Side-chain variants of a minibinder against glutaredoxin

The target was a glutaredoxin from Gammaproteobacteria.

Target sequence: MIVKIYSTAICPYCERAKMLLEKRNIKYTEFKIDEDVKLFEEMLALSNGRRSVPQIFIDDQHIGGYDDLVDFDLDGGLKSDE

Starting binder sequence: GPEEEVDLEELAGLSVEELAEFMENASEEQLARIAEAFGLPEDVREKLLSMSPAERREMVEAEREDWEDMTGEQRVSQLRLAIMIWVAMN

A model of the two together, with the target as the first chain:
């Protein structure tokens, strides 16, 4: 699975999301929107207007924020085949 | 506390309309305290202080669709992010 997380440097929920992915041994790519406004614009377009972080995408599907990632995990969605 | 004190938790309790009005009418001292409370970089602080009332209102209005569904903790973080993004885009 391909996991992308949009984040900022000061974001407790972003840290919680990354910790959950790491606990599940899932690799992710982090896009820091506070370092590049083009990444914020990308997040906005892909999340259909969501302005908050984190925003998590799995295989190009918008999962949502941290609470949504927790729900996805509880449903068994964070299973690495590798 | 003092007339110019800014409490981020109180701002997070406002509706988006109330926050927009507050930011539109904020004094230079109130804006400086917001920048201090958020630990904004100096260049971001200077740009925040140079914004017109209309620009500050517009910045807050961009948050309207998400604001009402956020917790207070999320709103504090979101206001900081809104300032950082506005400065980066302008």
């Amino acid at each position: 699975m391909i996991v992308k997380i949009y984040s900022t440097a000061i974001c407790p929920y972003c840290e919680r999301a990354k910790m959950l992915l790491e606990k599940r041994n899932i690799k992710y790519t982090e896009f820091k929107i506070d370092e590049d406004v083009k990444l914020f614009e990308e997040m906005l377009a892909l999340s259909n207007g969501r302005r908050s972080v984190p925003q998590i995408f799995i295989d190009d599907q918008h999962i949502g924020g941290y609470d949504d990632l927790v729900d996805f995990d509880l449903d068994g969605g964070l299973k690495s085949d590798e | 506390g003092p007339e110019e004190e800014v409490d981020l938790e109180e701002l997070a309790g406002l509706s988006v309309e109330e926050l927009a009005e507050f930011m539109e009418n904020a004094s230079e001292e109130q804006l400086a305290r917001i920048a201090e409370a958020f630990g904004l970089p100096e260049d971001v602080r200077e740009k925040l202080l140079s914004m017109s009332p209309a620009e500050r209102r517009e910045m807050v209005e961009a948050e309207r669709e998400d604001w009402e569904d956020m917790t207070g903790e999320q709103r504090v973080s979101q206001l900081r992010l809104a300032i950082m993004i506005w400065v980066a885009m302008n």

All structures and effects on binding described here were computed, and none was measured.

The first variant, Thr71Pro, changed a binder loop residue that had no lasting contact with the target. The modelled interface improved, and this design became the reference, the best so far and the basis for further swaps. Pro71 lay against target Tyr13, as did binder Glu73, while binder Gln74 left that ring and hydrogen-bonded to the backbone of target Val53. Binder Leu81 also reached target Thr8. Proline stiffens a loop and sits well on aromatic rings, so it may have both covered the tyrosine and positioned the adjoining helix 6.

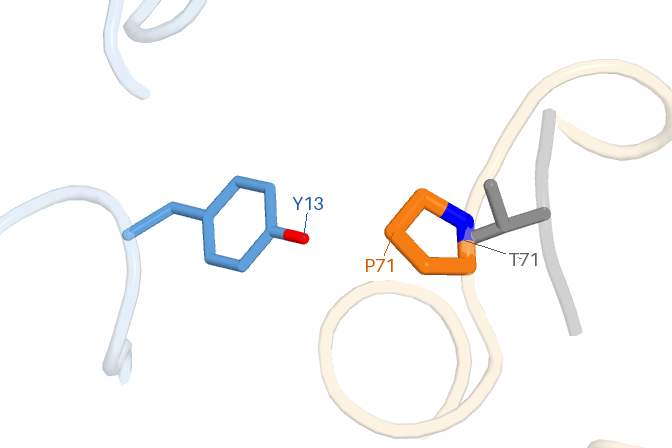
Thr71Pro beside target Tyr13, with the old side chain in gray, the new one in orange and the target in blue. Dashes in these pictures mark polar contacts in a single prediction; the text follows the consensus of the predictions, so the two can differ.

Glu63Phe, in binder helix 5, replaced a glutamate that rested against target Arg51 and formed a salt bridge with it. The modelled interface deteriorated. Phenylalanine found no steady partner, and binder Asp66 lost both its salt bridge to target Arg50 and its hydrogen bond to the Arg51 backbone. This positively charged target loop probably suited an acid better than a neutral ring.

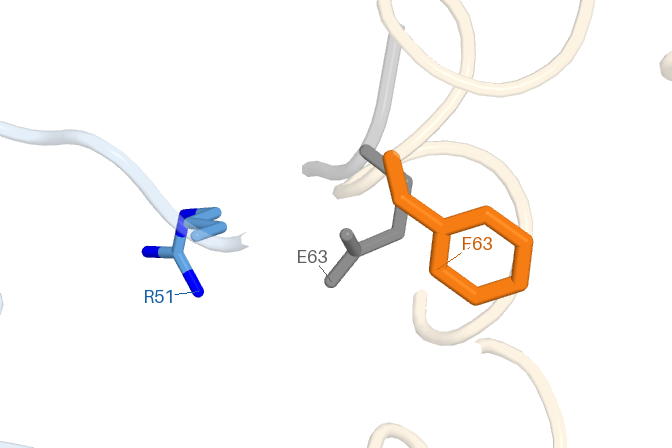
Glu63Phe with target Arg51.

Binder Arg80, in helix 6, lay along target Ile10 and paired its charge with target Asp34. With Arg80Lys, the modelled interface deteriorated sharply, and the binder could not be placed reliably on the target. Positive charge alone was apparently insufficient, perhaps because lysine lacks the reach and broad hydrogen-bonding tip of arginine.

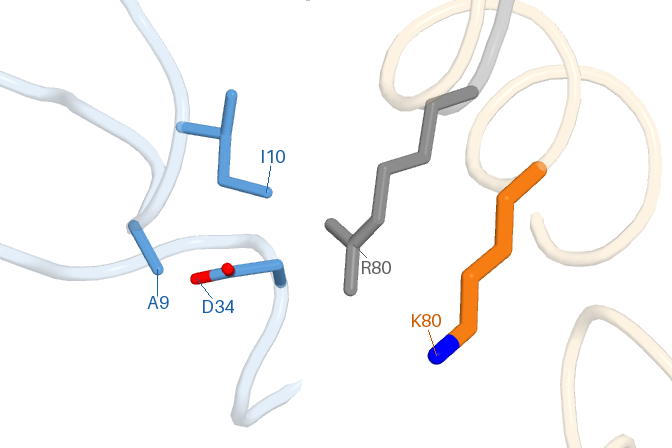
Arg80Lys with target Ala9, Ile10 and Asp34.

Arg80Met put a flexible, nonpolar chain in place of the same arginine beside target Ile10 and Asp34. Here the modelled interface deteriorated severely, leaving no trustworthy arrangement to inspect. Methionine could in principle cover the isoleucine, but it offers the aspartate no good partner, which may have been the problem.

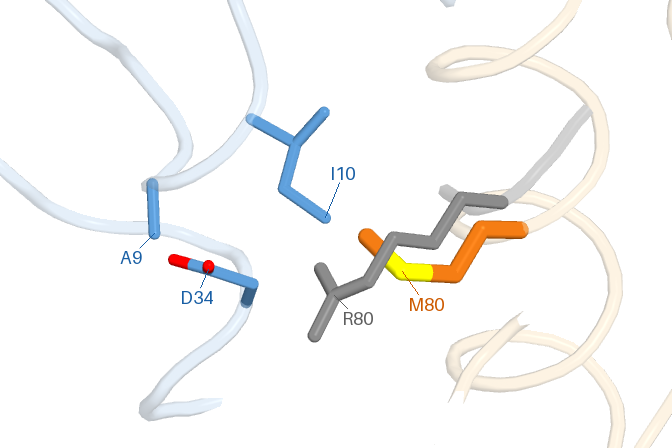
Arg80Met with target Ala9, Ile10 and Asp34.

Gln74Leu changed the binder helix 6 residue that hydrogen-bonded to the backbone of target Val53. A large deterioration of the modelled interface followed, and the binder's position became uncertain. A leucine side chain cannot form hydrogen bonds, so it may have left a polar backbone group covered but unsatisfied.

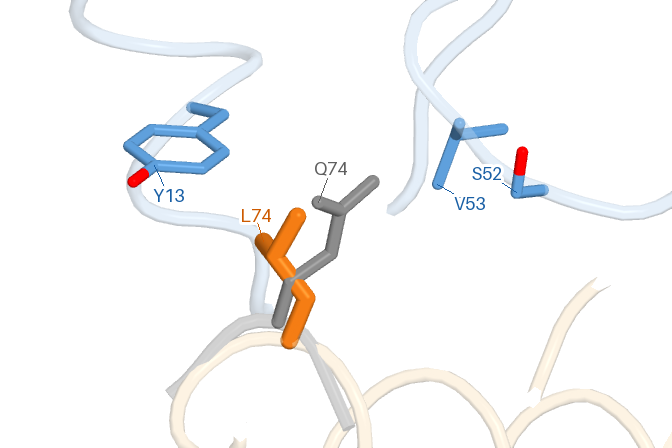
Gln74Leu with target Tyr13, Ser52 and Val53.

Further along helix 6, Met84Arg replaced a methionine that only grazed target Asp34. The modelled interface deteriorated greatly. No dependable complex emerged, so the contacts could not explain the result. A nearby acid was evidently no guarantee that arginine would fit, and crowding of binder Arg80, a helical turn away, was one possible cause.

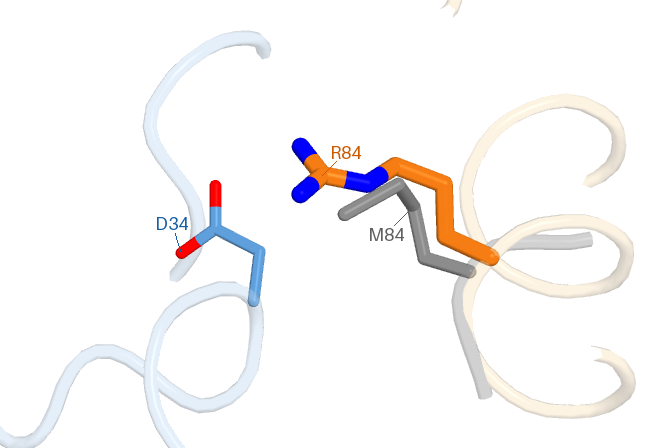
Met84Arg with target Asp34.

Ile85Met exchanged a branched helix 6 side chain, which rested on target Phe40, for an unbranched one. The modelled interface was essentially unchanged, and the reference kept isoleucine. Met85 still met Phe40, and binder Gln74 regained contact with target Tyr13. The flexible hydrophobic chain seemed to cover the phenylalanine about equally well.

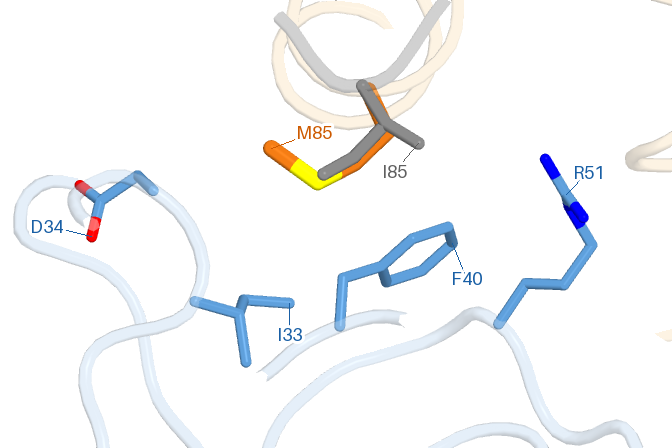
Ile85Met with target Ile33, Asp34, Phe40 and Arg51.

Arg80Tyr substituted an aromatic residue for the arginine that spanned target Ile10 and Asp34. The modelled interface improved greatly, and the variant became the reference, now carrying Pro71 and Tyr80. The tyrosine nestled against target Thr8, Ile10 and Asp34, with a hydrogen bond to Asp34 replacing the salt bridge. Binder Phe38 gained contact with Ile10 and binder Met84 settled against Asp34, although binder Met89 left target Phe40. Tyrosine probably suited the site by combining a broad, rigid surface with a polar tip that reached the acid, a pairing that neither lysine nor methionine offered.

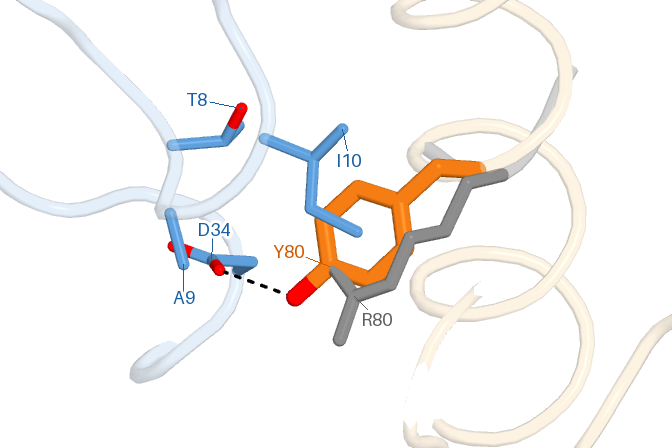
Arg80Tyr with target Thr8, Ala9, Ile10 and Asp34.

Met70Thr altered a binder loop residue in only marginal contact with target Ser52. The modelled interface deteriorated. Thr70 made no persistent contact, and binder Gln78 lost its hydrogen bond to the target Arg51 backbone and its packing against Ser52. A new hydrogen bond from binder Gln74 to the target Tyr13 backbone did not compensate. The methionine may have mattered indirectly, by holding the start of helix 6 in position.

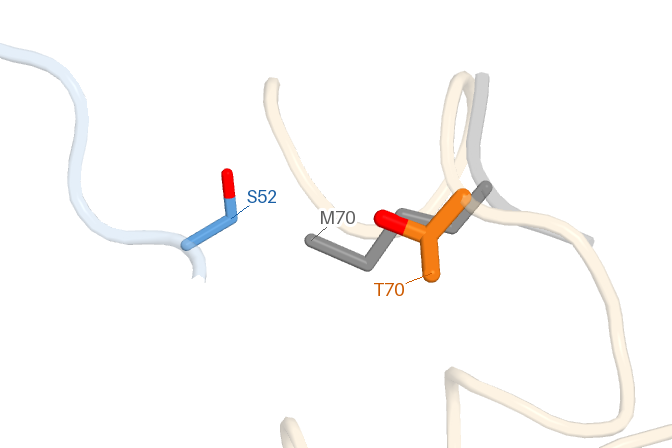
Met70Thr with target Ser52.

In the reference at this stage, binder Ile85 touched both Val37 and Phe40 of the target. Swapping it for its isomer, Ile85Leu, made the modelled interface deteriorate. Leucine retained Phe40 but missed Val37. Since methionine had been tolerated with Phe40 alone, the cause may have been the placement of leucine's branch as much as the lost contact.

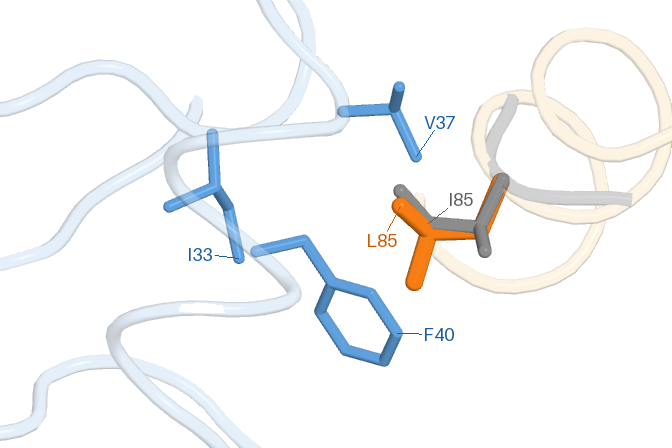
Ile85Leu with target Ile33, Val37 and Phe40.

Asp66Glu lengthened an acidic residue in binder helix 5 that, in this reference, only brushed target Arg51. The modelled interface improved, and Glu66 joined Pro71 and Tyr80 in the new reference. The glutamate lay against target Arg50 in a salt bridge and hydrogen-bonded to the Arg51 backbone and to Ser52. As the charge was the same, the likely benefit was reach: the extra methylene let the carboxylate engage the target loop more fully.

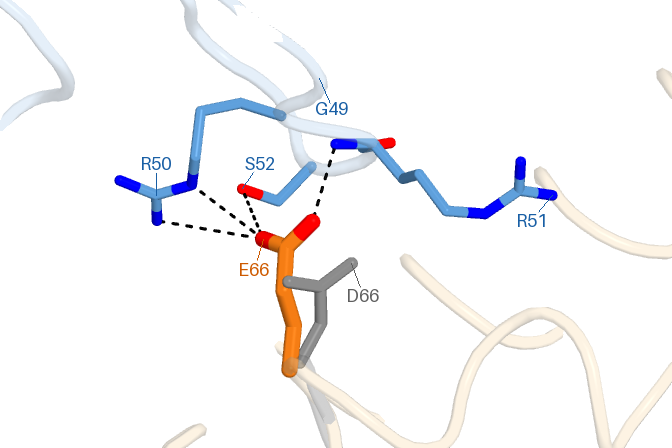
Asp66Glu with target Gly49, Arg50, Arg51 and Ser52.

Ser77Tyr enlarged a helix 6 residue that hydrogen-bonded to the backbone of target Ile10. The result was a deterioration of the modelled interface. Tyr77 leaned on target Ile10 and Pro12 without that bond, and binder Glu66 added contacts with target Ser52. However, binder Phe38, Pro71 and Glu73 lost their packing against target Ile10, Tyr13 and Pro12, respectively. The ring probably acted as a wedge where serine had allowed a close approach.

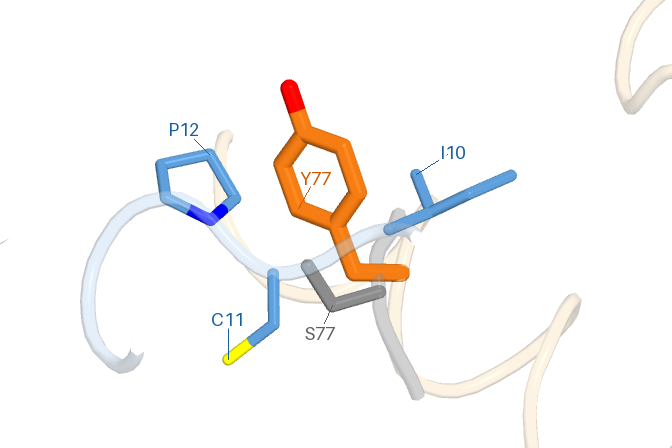
Ser77Tyr with target Ile10, Cys11 and Pro12.

Tyr80Asn put a short amide in place of the ring that touched target Thr8 and Ile10 and hydrogen-bonded to Asp34. The modelled interface deteriorated steeply, with no reliable placement of the binder. Asparagine can donate hydrogen bonds, but it was presumably too small to cover Ile10 and reach Asp34.

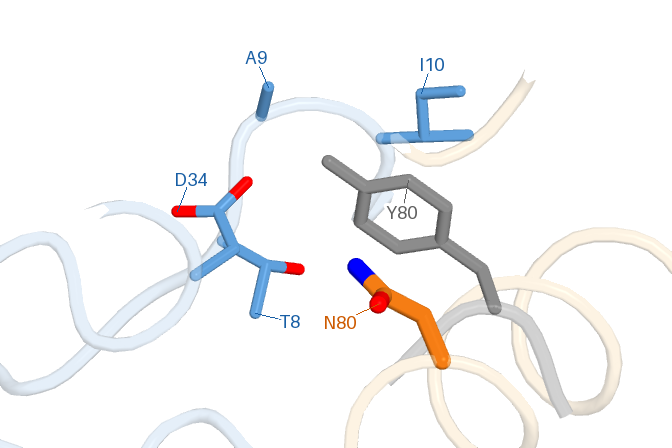
Tyr80Asn with target Thr8, Ala9, Ile10 and Asp34.

Tyr80His brought a smaller aromatic ring to the same site against target Thr8, Ile10 and Asp34. The modelled interface deteriorated by a wide margin. Histidine kept only the Ile10 contact, and binder Glu73 came away from target Pro12. Aromatic character alone seemed inadequate without the length to bond to Asp34.

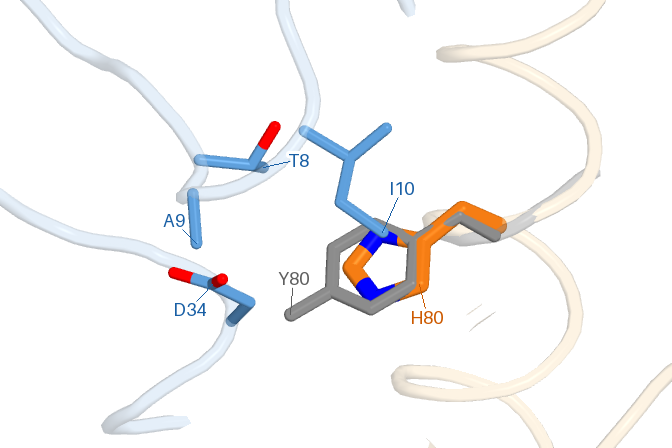
Tyr80His with target Thr8, Ala9, Ile10 and Asp34.

Glu66Trp replaced the carboxylate that engaged target Arg50, the Arg51 backbone and Ser52 with an indole. This swap caused a large deterioration of the modelled interface. Tryptophan still lay against Arg50, but the salt bridge and hydrogen bonds were gone. The value of this position therefore appeared to come mainly from its polar interactions.

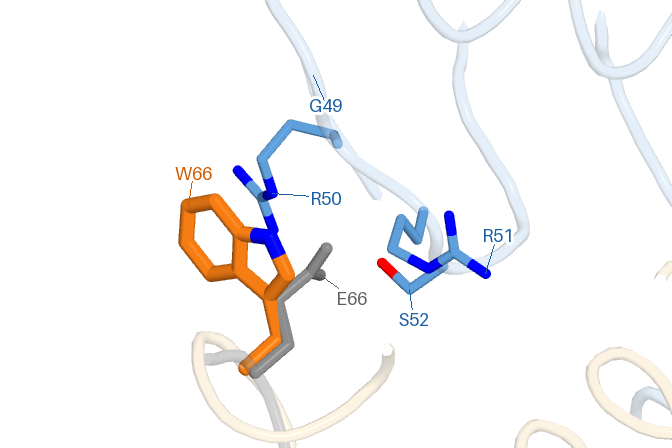
Glu66Trp with target Gly49, Arg50, Arg51 and Ser52.

Ala62Glu added an acid to helix 5, at a residue whose backbone hydrogen-bonded to target Arg51. The modelled interface stayed about level, so alanine was retained. Glu62 kept the backbone bond and formed no salt bridge. Extra negative charge near the target's arginines seemed to add little when the side chain did not engage them.

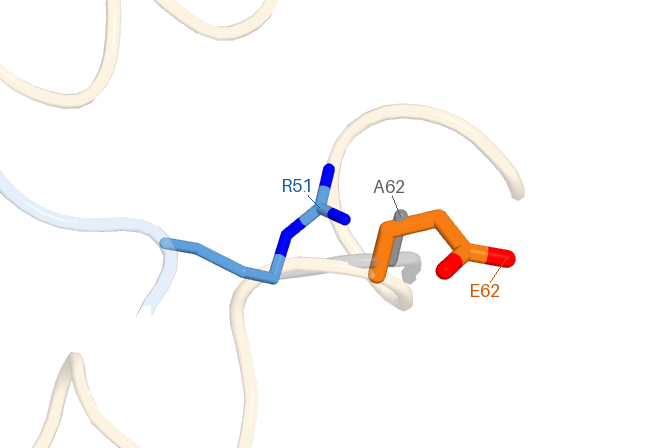
Ala62Glu with target Arg51.

Binder Met84 rested against target Asp34 in the reference. With Met84Leu, the modelled interface deteriorated. Leucine also touched Asp34, but the backbone of binder Ala62 lost its hydrogen bond to target Arg51. The local contacts did not explain the outcome, though the branched chain may have shifted how the binder sat.

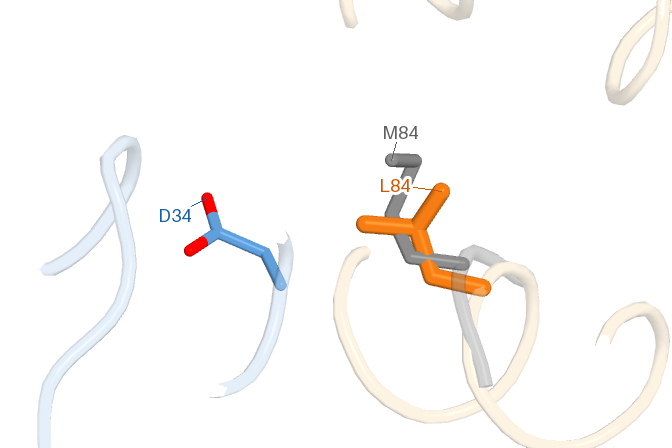
Met84Leu with target Asp34.

Ile85Arg introduced a positive charge where isoleucine had covered target Phe40. The modelled interface deteriorated strongly. Arg85 still touched the phenylalanine, but its charge lay close to target Arg51. Repulsion was a likely cause, perhaps compounded by the cost of placing a charged group on a hydrophobic patch.

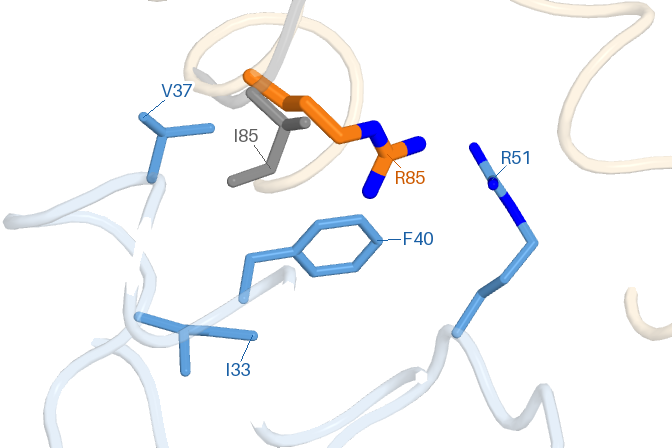
Ile85Arg with target Ile33, Val37, Phe40 and Arg51.

Gln74Asn shortened the amide side chain that hydrogen-bonded to the backbone of target Val53. Relative to the reference, the modelled interface deteriorated. Asn74 rested on target Tyr13 and no longer made the bond. Together with the leucine variant, this suggested that the position needed both a polar end and the length of glutamine.

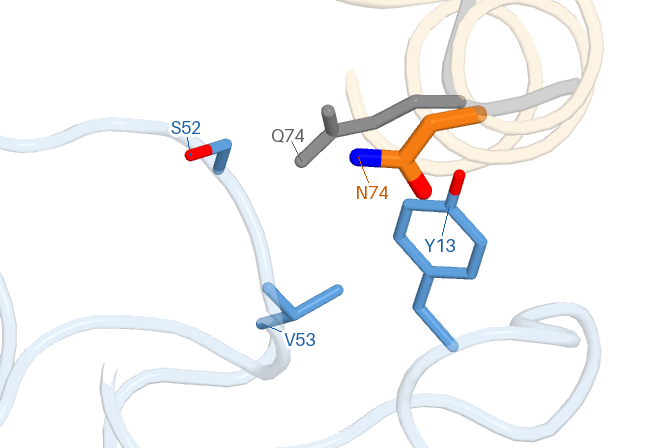
Gln74Asn with target Tyr13, Ser52 and Val53.

The best design overall was Asp66Glu/Thr71Pro/Arg80Tyr. Its modelled interface was greatly improved over that of the starting binder and was predicted with confidence.

Final binder sequence: GPEEEVDLEELAGLSVEELAEFMENASEEQLARIAEAFGLPEDVREKLLSMSPAERREMVEAEREEWEDMPGEQRVSQLYLAIMIWVAMN

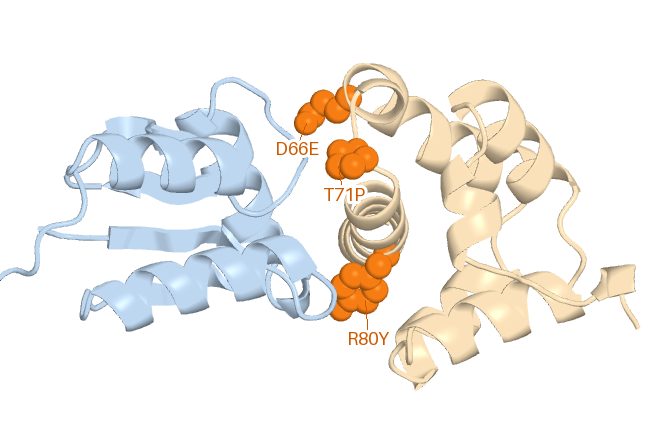
The whole final complex, with the target in pale blue, the binder in pale orange and the side chains that differ from the start as orange spheres.

The predictions favored a binder that laid helix 6 across the target, with support from helix 5 and the connecting loop. Binder position 80 needed a long side chain that could both cover target Ile10 and bond to Asp34. Tyrosine did this best, while lysine, methionine, asparagine and histidine all fared poorly. At the target's Arg50 to Val53 loop, the models preferred polar residues of the proper length: binder Glu63 and Glu66 for the arginines and Gln74 for the backbone, with Gln78 also bonding there. Around target Ile10 to Tyr13, they favored a small hydrogen-bonding serine at binder position 77 and proline at 71. The hydrophobic patch of target Ile33, Val37 and Phe40 was covered by binder Leu81, Ile85, Ala88 and Met89. Of these, only position 85 was varied, and it accepted isoleucine or methionine.

The predictions argued against aromatic replacements for the acids at binder positions 63 and 66, a shorter or nonpolar residue at 74, a bulky ring at 77, and arginine or leucine at 84 or 85. They also favored keeping binder Met70 and Met84, which were sensitive to swaps even when their direct contact with the target was slight.